# Mutating a minibinder against a hemerythrin-like protein

The target is a hemerythrin-like domain-containing protein from the archaeal family Sulfolobaceae, possibly one domain of a longer chain. Its binding site is mostly helical and mixes hydrophobic side chains with charged ones.

Target sequence: MLSLVLTLDHRRLEELVEEFRNSPDLSTYEEIRRAFINHIYWEEEFLFPKVNDSSLLTIIKSLEIEHGSMWLLLDQAKEYLDNGNTEEAKEKMNEFMRVLLEHDGAEEGSVYQQLDTLPDEDQANLILEEIKLANPPKEWKCKTIR

Starting 63-residue minibinder: MKGLSKSERRKERRREKLLVWLLKNQAKQIKEFYKQNPNPSKEQLKKLAKQLEGQIDFYDSIT

The predicted pose of the binder on its target:
């Protein structure tokens, strides 16, 4: 259950980035940023801490580092957009997409499968409801760039 | 002209792509459920229905 809806959110984020690459504009950029930050907020604050398989701890650290790299790419794209440098912003989002696709595949093939082994489906449903209501604090930053 | 703005058309295309993806995955879930449970109990059927409904609710929340 959790893995499917998180994978659906990956497909949403990927589609948003493709929309930006085809038609760059600030509105689409802001949708991407909001979707990305919400998604990694869910992962870092609610989901990764529940992974108890020690063989996944190094992978989780790598995923958190990638969150920081993607965050930097988004910041750089925003700077280009603010300066009217649309082609440079598009190139940054091309880089973001390349990292995102590999990142999402790694999560879906590893950590997300651990989330489906939770021993109580009522627990999984509670986590899902908490995520749907969770918004990152205004100044929240992912662990790597704090 | 059409009744949908450019932004609304883009959102609708995205919603359709994500819904198609979700429905394909729900069909796989249902097939696997009956493969593992050829004669499901009433409680197993309720549990599956709750799971599928939760996935639709999540889809609605992100689109």
């Amino acid at each position: 259950m959790l893995s499917l809806v998180l994978t659906l959110d990956h497909r949403r984020l990927e589609e948003l980035v493709e929309e930006f690459r085809n038609s760059p504009d600030l509105s689409t950029y802001e949708e991407i940023r909001r979707a990305f930050i919400n998604h990694i907020y869910w992962e870092e604050e609610f989901l990764f801490p529940k992974v108890n398989d020690s063989s996944l701890l190094t992978i989780i650290k790598s995923l958190e580092i990638e969150h920081g790299s993607m965050w930097l790419l988004l910041d750089q794209a925003k700077e280009y957009l603010d300066n009217g440098n649309t082609e440079e912003a598009k190139e940054k989002m091309n880089e973001f997409m390349r990292v995102l696709l590999e990142h999402d595949g790694a999560e879906e093939g590893s950590v997300y499968q651990q989330l489906d082994t939770l021993p109580d489906e009522d627990q999984a449903n509670l986590i899902l409801e908490e995520i749907k209501l969770a918004n990152p604090p205004k100044e929240w930053k992912c662990k790597t760039i704090r | 002209m059409k009744g949908l703005s450019k932004s609304e058309r883009r959102k609708e295309r995205r919603r359709e792509k994500l819904l198609v993806w979700l429905l394909k995955n729900q069909a796989k879930q249902i097939k696997e459920f009956y493969k593992q449970n050829p004669n499901p109990s009433k409680e197993q059927l309720k549990k599956l229905a709750k799971q599928l409904e939760g996935q639709i609710d999540f889809y609605d929340s992100i689109t």

The binder's first helix lies along target Leu4, Leu8, Arg11 and Arg12 and reaches an acidic patch around Glu15 and Glu19. Its second helix meets target Val5, Leu8, Trp42 and Leu128.

Each variant is built on and compared with the reference, the best design so far, initially the starting sequence. All structures and binding effects are computed rather than measured.

## L22F

L22F is predicted to destabilize the complex severely. Binder Leu22 only grazes target Leu4, yet with phenylalanine there the binder cannot be placed reliably. The ring may be too bulky, though so faint a contact explains little.

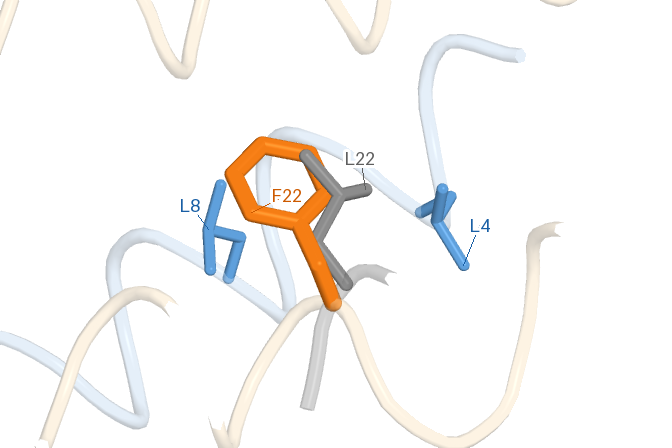
L22F overlaid on the reference pose near target Leu4 and Leu8, with the old side chain gray, the new one orange and target residues blue. Only one of the repeated predictions is pictured each time, with dashes for its possible hydrogen bonds; only those that persist from model to model count as bonds in the text.

## Q29N and F58E

With Q29N and F58E, predicted binding is far weaker. Binder Gln29 brushes target Leu4, while binder Phe58 nestles among target Val5, Trp42, Leu128 and Lys132. No dependable binding mode emerges. A charge in that largely hydrophobic patch is the likelier cause, but the pair does not isolate it.

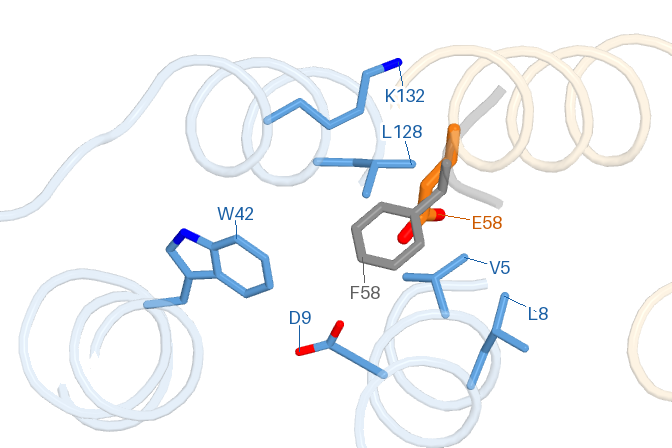
F58E overlaid on the reference pose among target Val5, Trp42, Leu128 and Lys132.

## L18F

Predicted affinity decreases sharply with L18F. Binder Leu18, in the first helix, fits against target Leu8, Arg11 and Arg12, and the variant's placement is uncertain. Arginine's hydrocarbon stem can help cradle a leucine, perhaps leaving too little room for a rigid ring.

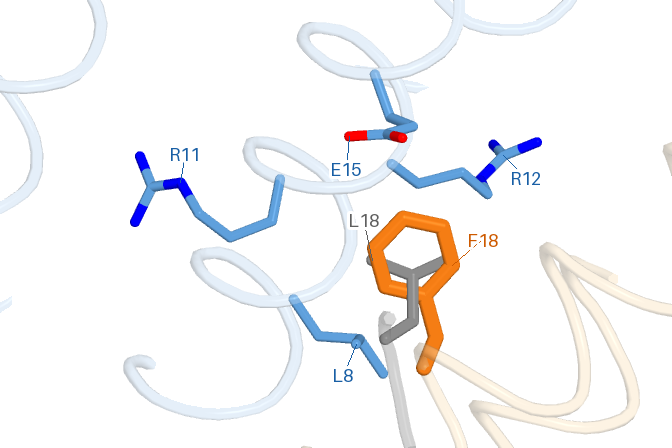
L18F beside target Leu8, Arg11 and Arg12.

## N25Q

N25Q leaves predicted binding essentially unchanged. Both amides rest against target Leu4 from the first helix, so the extra methylene seems tolerated without adding anything. The reference keeps Asn25.

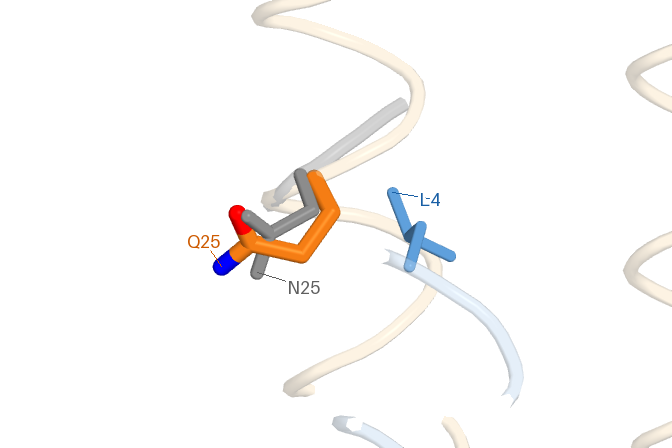
N25Q next to target Leu4.

## R10K and F58Y

The variant with R10K and F58Y greatly underperforms in silico. Binder Arg10 forms salt bridges with target Glu19 and Asp25 and a hydrogen bond to Thr28, a network that lysine's single amine may not reproduce. Tyrosine meanwhile adds a hydroxyl to binder Phe58. Either mutation could explain why the complex becomes poorly defined.

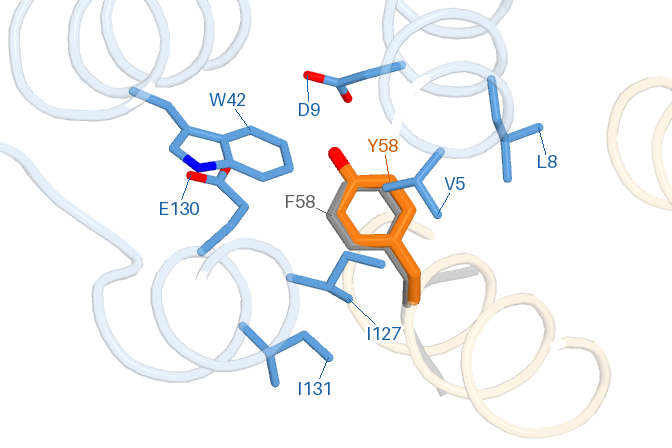
F58Y with target Val5, Leu8, Trp42 and Ile131.

## F58Y

F58Y alone is predicted to diminish binding drastically, so it needs no help from R10K. The fit against target Val5, Trp42 and Leu128 gives way to an uncertain arrangement. The hydroxyl may crowd the patch or be buried without a hydrogen-bond partner.

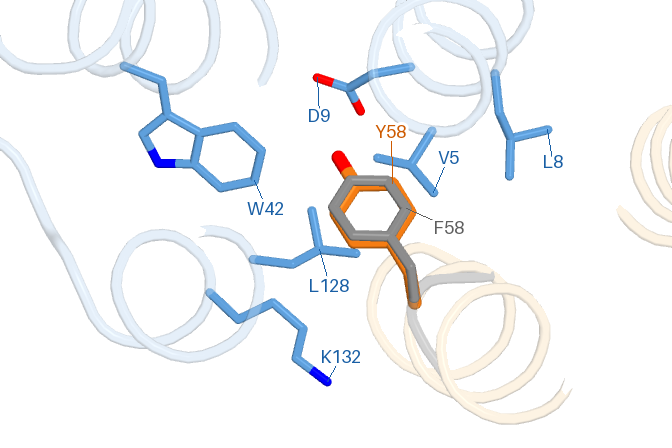
F58Y among target Val5, Trp42, Leu128 and Lys132.

## F58A

Predicted binding is much weaker with F58A. A methyl group cannot span target Val5, Trp42 and Leu128 as the ring does, and the binder finds no convincing position. Being nonpolar is apparently not enough here without the volume to match.

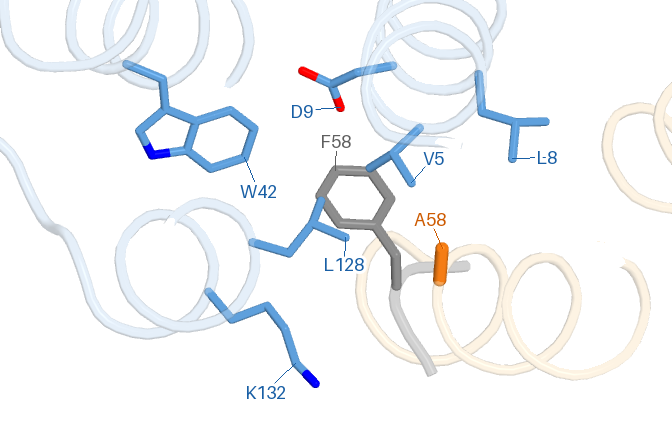
F58A with target Val5, Trp42, Leu128 and Lys132.

## R14Y and Q55W

Together, R14Y and Q55W are predicted to destabilize the complex greatly. Binder Arg14 forms salt bridges with target Glu19 and Glu31, which neutral tyrosine cannot do. Tryptophan adds bulk where binder Gln55 meets target Leu4 and Val5. The variant has no trustworthy docking geometry, and neither mutation can be singled out.

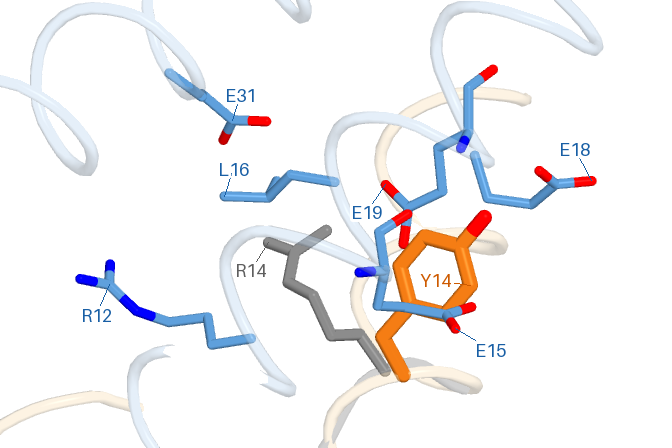
R14Y overlaid on the reference pose near target Glu15, Leu16, Glu19 and Glu31.

## K47R and F58M

Predicted affinity decreases with K47R and F58M. Binder Lys47 touches target Glu121, whereas arginine makes no lasting contact. Methionine at binder position 58 keeps target Val5 and Trp42 but loses Leu128 and Lys132. A flexible hydrophobic chain seems a partial substitute for the ring, though K47R may share the cost.

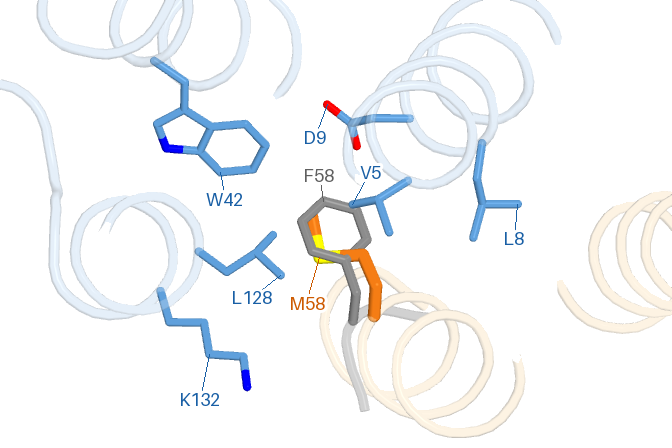
F58M among target Val5, Trp42, Leu128 and Lys132.

## D57E and I62W

Combining D57E and I62W makes predicted binding far weaker. Binder Asp57 skims target Lys132, and glutamate holds no steady contact. Near the binder's C-terminus, Ile62 sits against target Leu8, Asp9 and Arg12, of which tryptophan retains only Asp9.

Elsewhere, binder Leu22 gains packing with target Leu4, but binder Arg14, Gln51 and Phe58 lose theirs with target Glu19, Met1 and Trp42, respectively. The large indole may be shifting the whole binder.

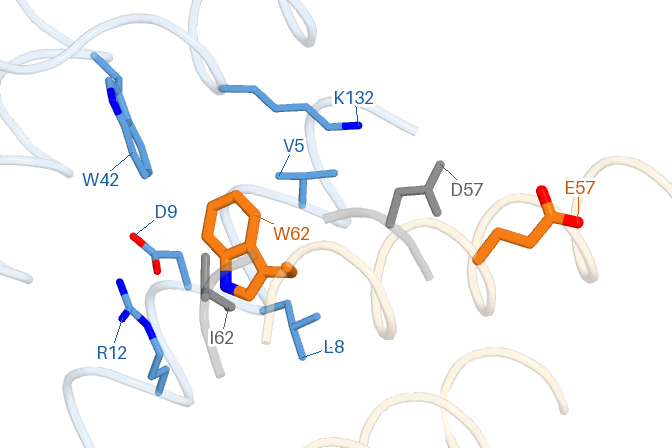
I62W and D57E with target Leu8, Asp9, Arg12 and Lys132.

## R14K and K17R

R14K with K17R underperforms by a wide margin in silico. Binder Arg14 pairs with target Glu19 and Glu31, and binder Lys17 with target Glu15. The swap preserves charge yet leaves the binding mode unresolved, suggesting that reach and hydrogen-bond geometry matter at one or both positions.

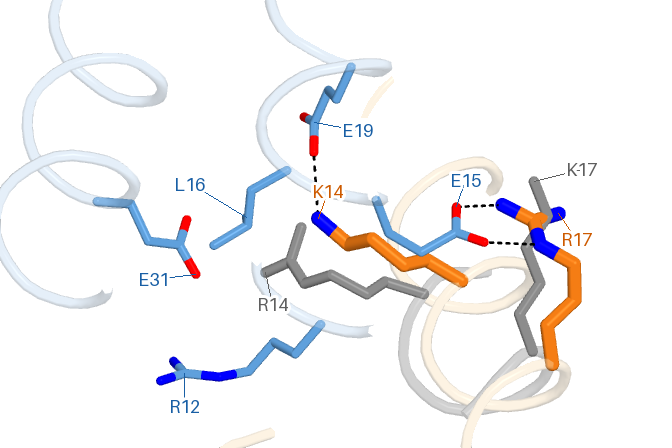
R14K and K17R beside target Glu15, Glu19 and Glu31.

## I62P

I62P is predicted to diminish binding severely. Proline replaces the side chain that meets target Leu8, Asp9 and Arg12, and no reliable complex results. Lacking a backbone NH, it may also distort the end of the second helix.

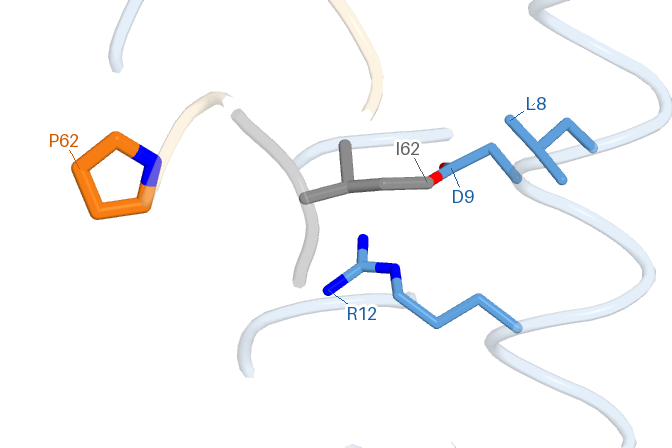
I62P overlaid on the reference pose near target Leu8, Asp9 and Arg12.

## Q55E

Q55E outperforms the starting design in silico and becomes the reference. Glutamate lies against target Leu4 and Val5 just as glutamine does, so the contacts do not explain the gain. One possibility is that a negative charge suits the nearby N-terminal end of the target's helix.

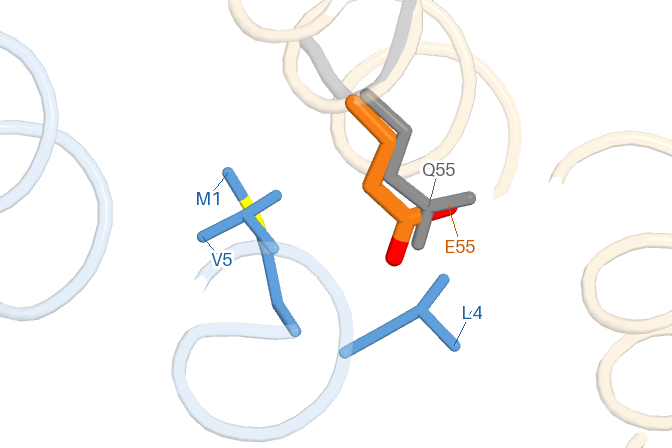
Q55E beside target Met1, Leu4 and Val5.

## K50L and I62Y

Adding K50L and I62Y sharply decreases predicted affinity. In the new reference, binder Lys50 forms a salt bridge with target Asp122, which leucine gives up. Tyrosine at binder position 62 still touches target Arg12 but loses a backbone hydrogen bond to it, along with packing against Leu8 and Asp9. Both mutations may contribute.

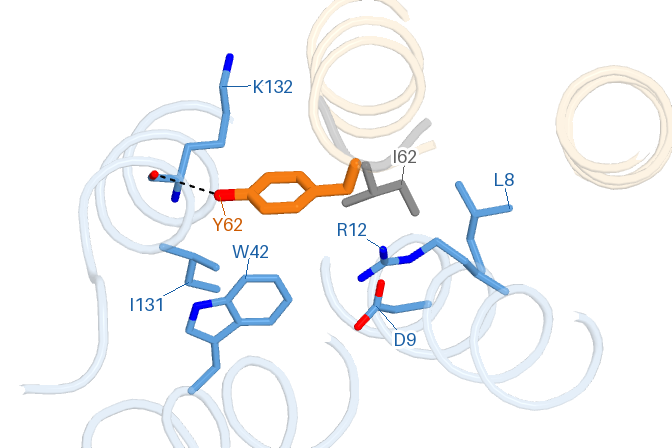
I62Y with target Leu8, Asp9, Arg12 and Trp42.

## F58Y on the Q55E background

With Glu55 in the binder, F58Y again makes predicted binding much weaker. The binder has no well-defined seat, so the patch around target Val5 and Trp42 seems no more accepting of a hydroxyl than before.

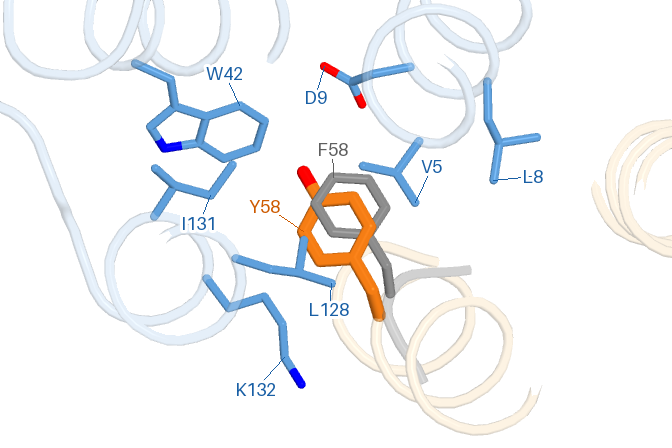
F58Y overlaid on the reference pose among target Val5, Trp42, Leu128 and Lys132.

## L18R

L18R is predicted to destabilize the complex markedly. It brings a long, positive side chain to the spot bounded by target Leu8, Arg11 and Arg12, and the binder's position becomes uncertain. Repulsion is plausible, and together with L18F the result suggests a need for compact, nonpolar packing.

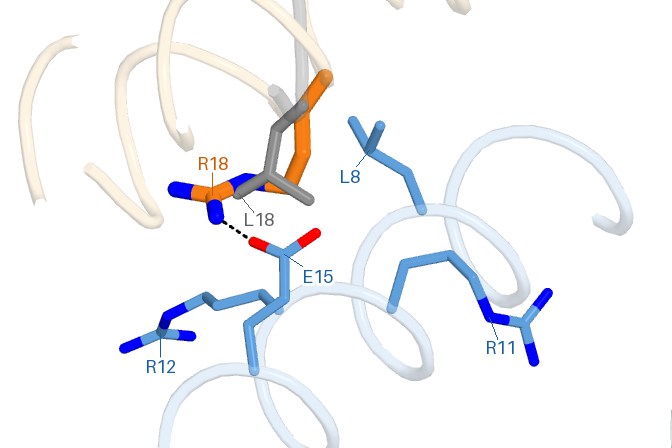
L18R beside target Leu8, Arg11 and Arg12.

## S61F

S61F is predicted to boost binding and joins Q55E in the reference. Binder Ser61 scarcely reaches target Lys132, whereas phenylalanine settles against both Trp42 and Lys132, probably burying more hydrophobic surface. Binder Phe58 loses its contact with target Lys132, and binder Gln51 gains one with target Glu121.

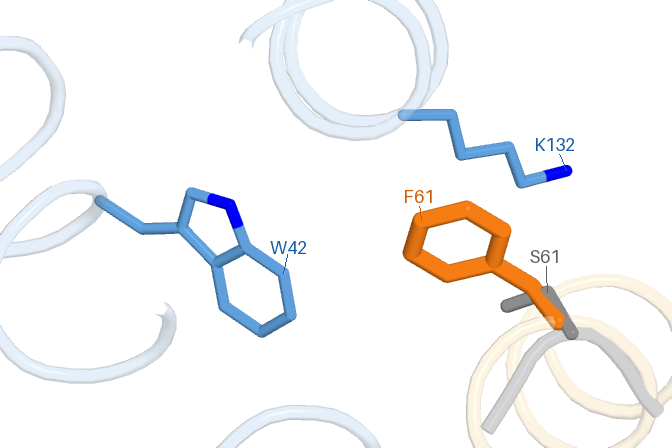
S61F next to target Trp42 and Lys132.

## K50R and G54A

Predicted affinity increases with K50R and G54A, and both are carried forward. Binder Arg50 loses lysine's salt bridge to target Asp122, and binder Gln51 lets go of target Glu121. Binder Gly54 grazes target Asn125, while alanine also lightly touches Met1 and Leu128.

These contacts hardly account for the gain. Alanine favors helices more than glycine does and may steady the second helix, but neither mutation is tested alone.

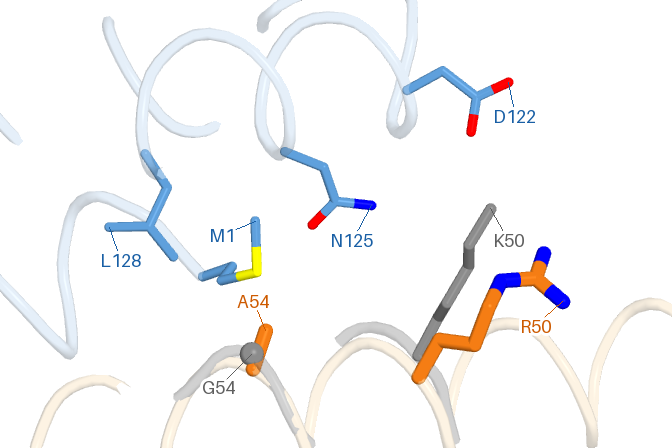
K50R and G54A with target Met1, Asp122, Asn125 and Leu128.

## The resulting design

The best design overall carries K50R, G54A, Q55E and S61F, all in the second helix. Its predicted binding is far stronger than that of the starting design, and its interface is modelled with confidence.

Final sequence: MKGLSKSERRKERRREKLLVWLLKNQAKQIKEFYKQNPNPSKEQLKKLARQLEAEIDFYDFIT

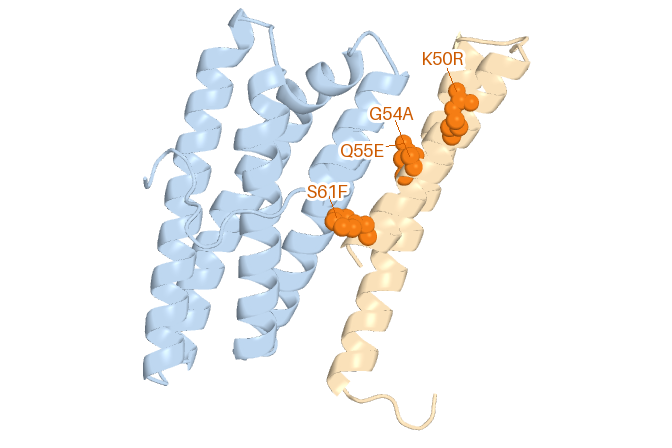
The whole final complex, with the target pale blue, the binder pale orange and the side chains changed by K50R, G54A, Q55E and S61F as orange spheres.

## What this target wants from a binder

The predictions favor closely fitted hydrophobic packing. Binder position 58 prefers phenylalanine against target Val5, Trp42, Leu128 and Lys132, and another phenylalanine at 61 extends that cover. Binder Leu18 and Ile62 supply branched aliphatic side chains around target Leu8 and Arg12. Binder Trp21 and Tyr59 also meet target Leu8, though neither is varied.

At the acidic patch, the predictions favor keeping binder Arg14 opposite target Glu19 and Glu31, and binder Lys17 opposite target Glu15. On the binder's second helix they favor glutamate at 55, and Arg50 together with Ala54.

The binder mutations most clearly disfavored are tyrosine or alanine at 58, phenylalanine or arginine at 18, phenylalanine at 22 and proline at 62. Evidence from paired mutations also argues, less directly, against glutamate or methionine at 58, large aromatics at 62 and replacing Arg14.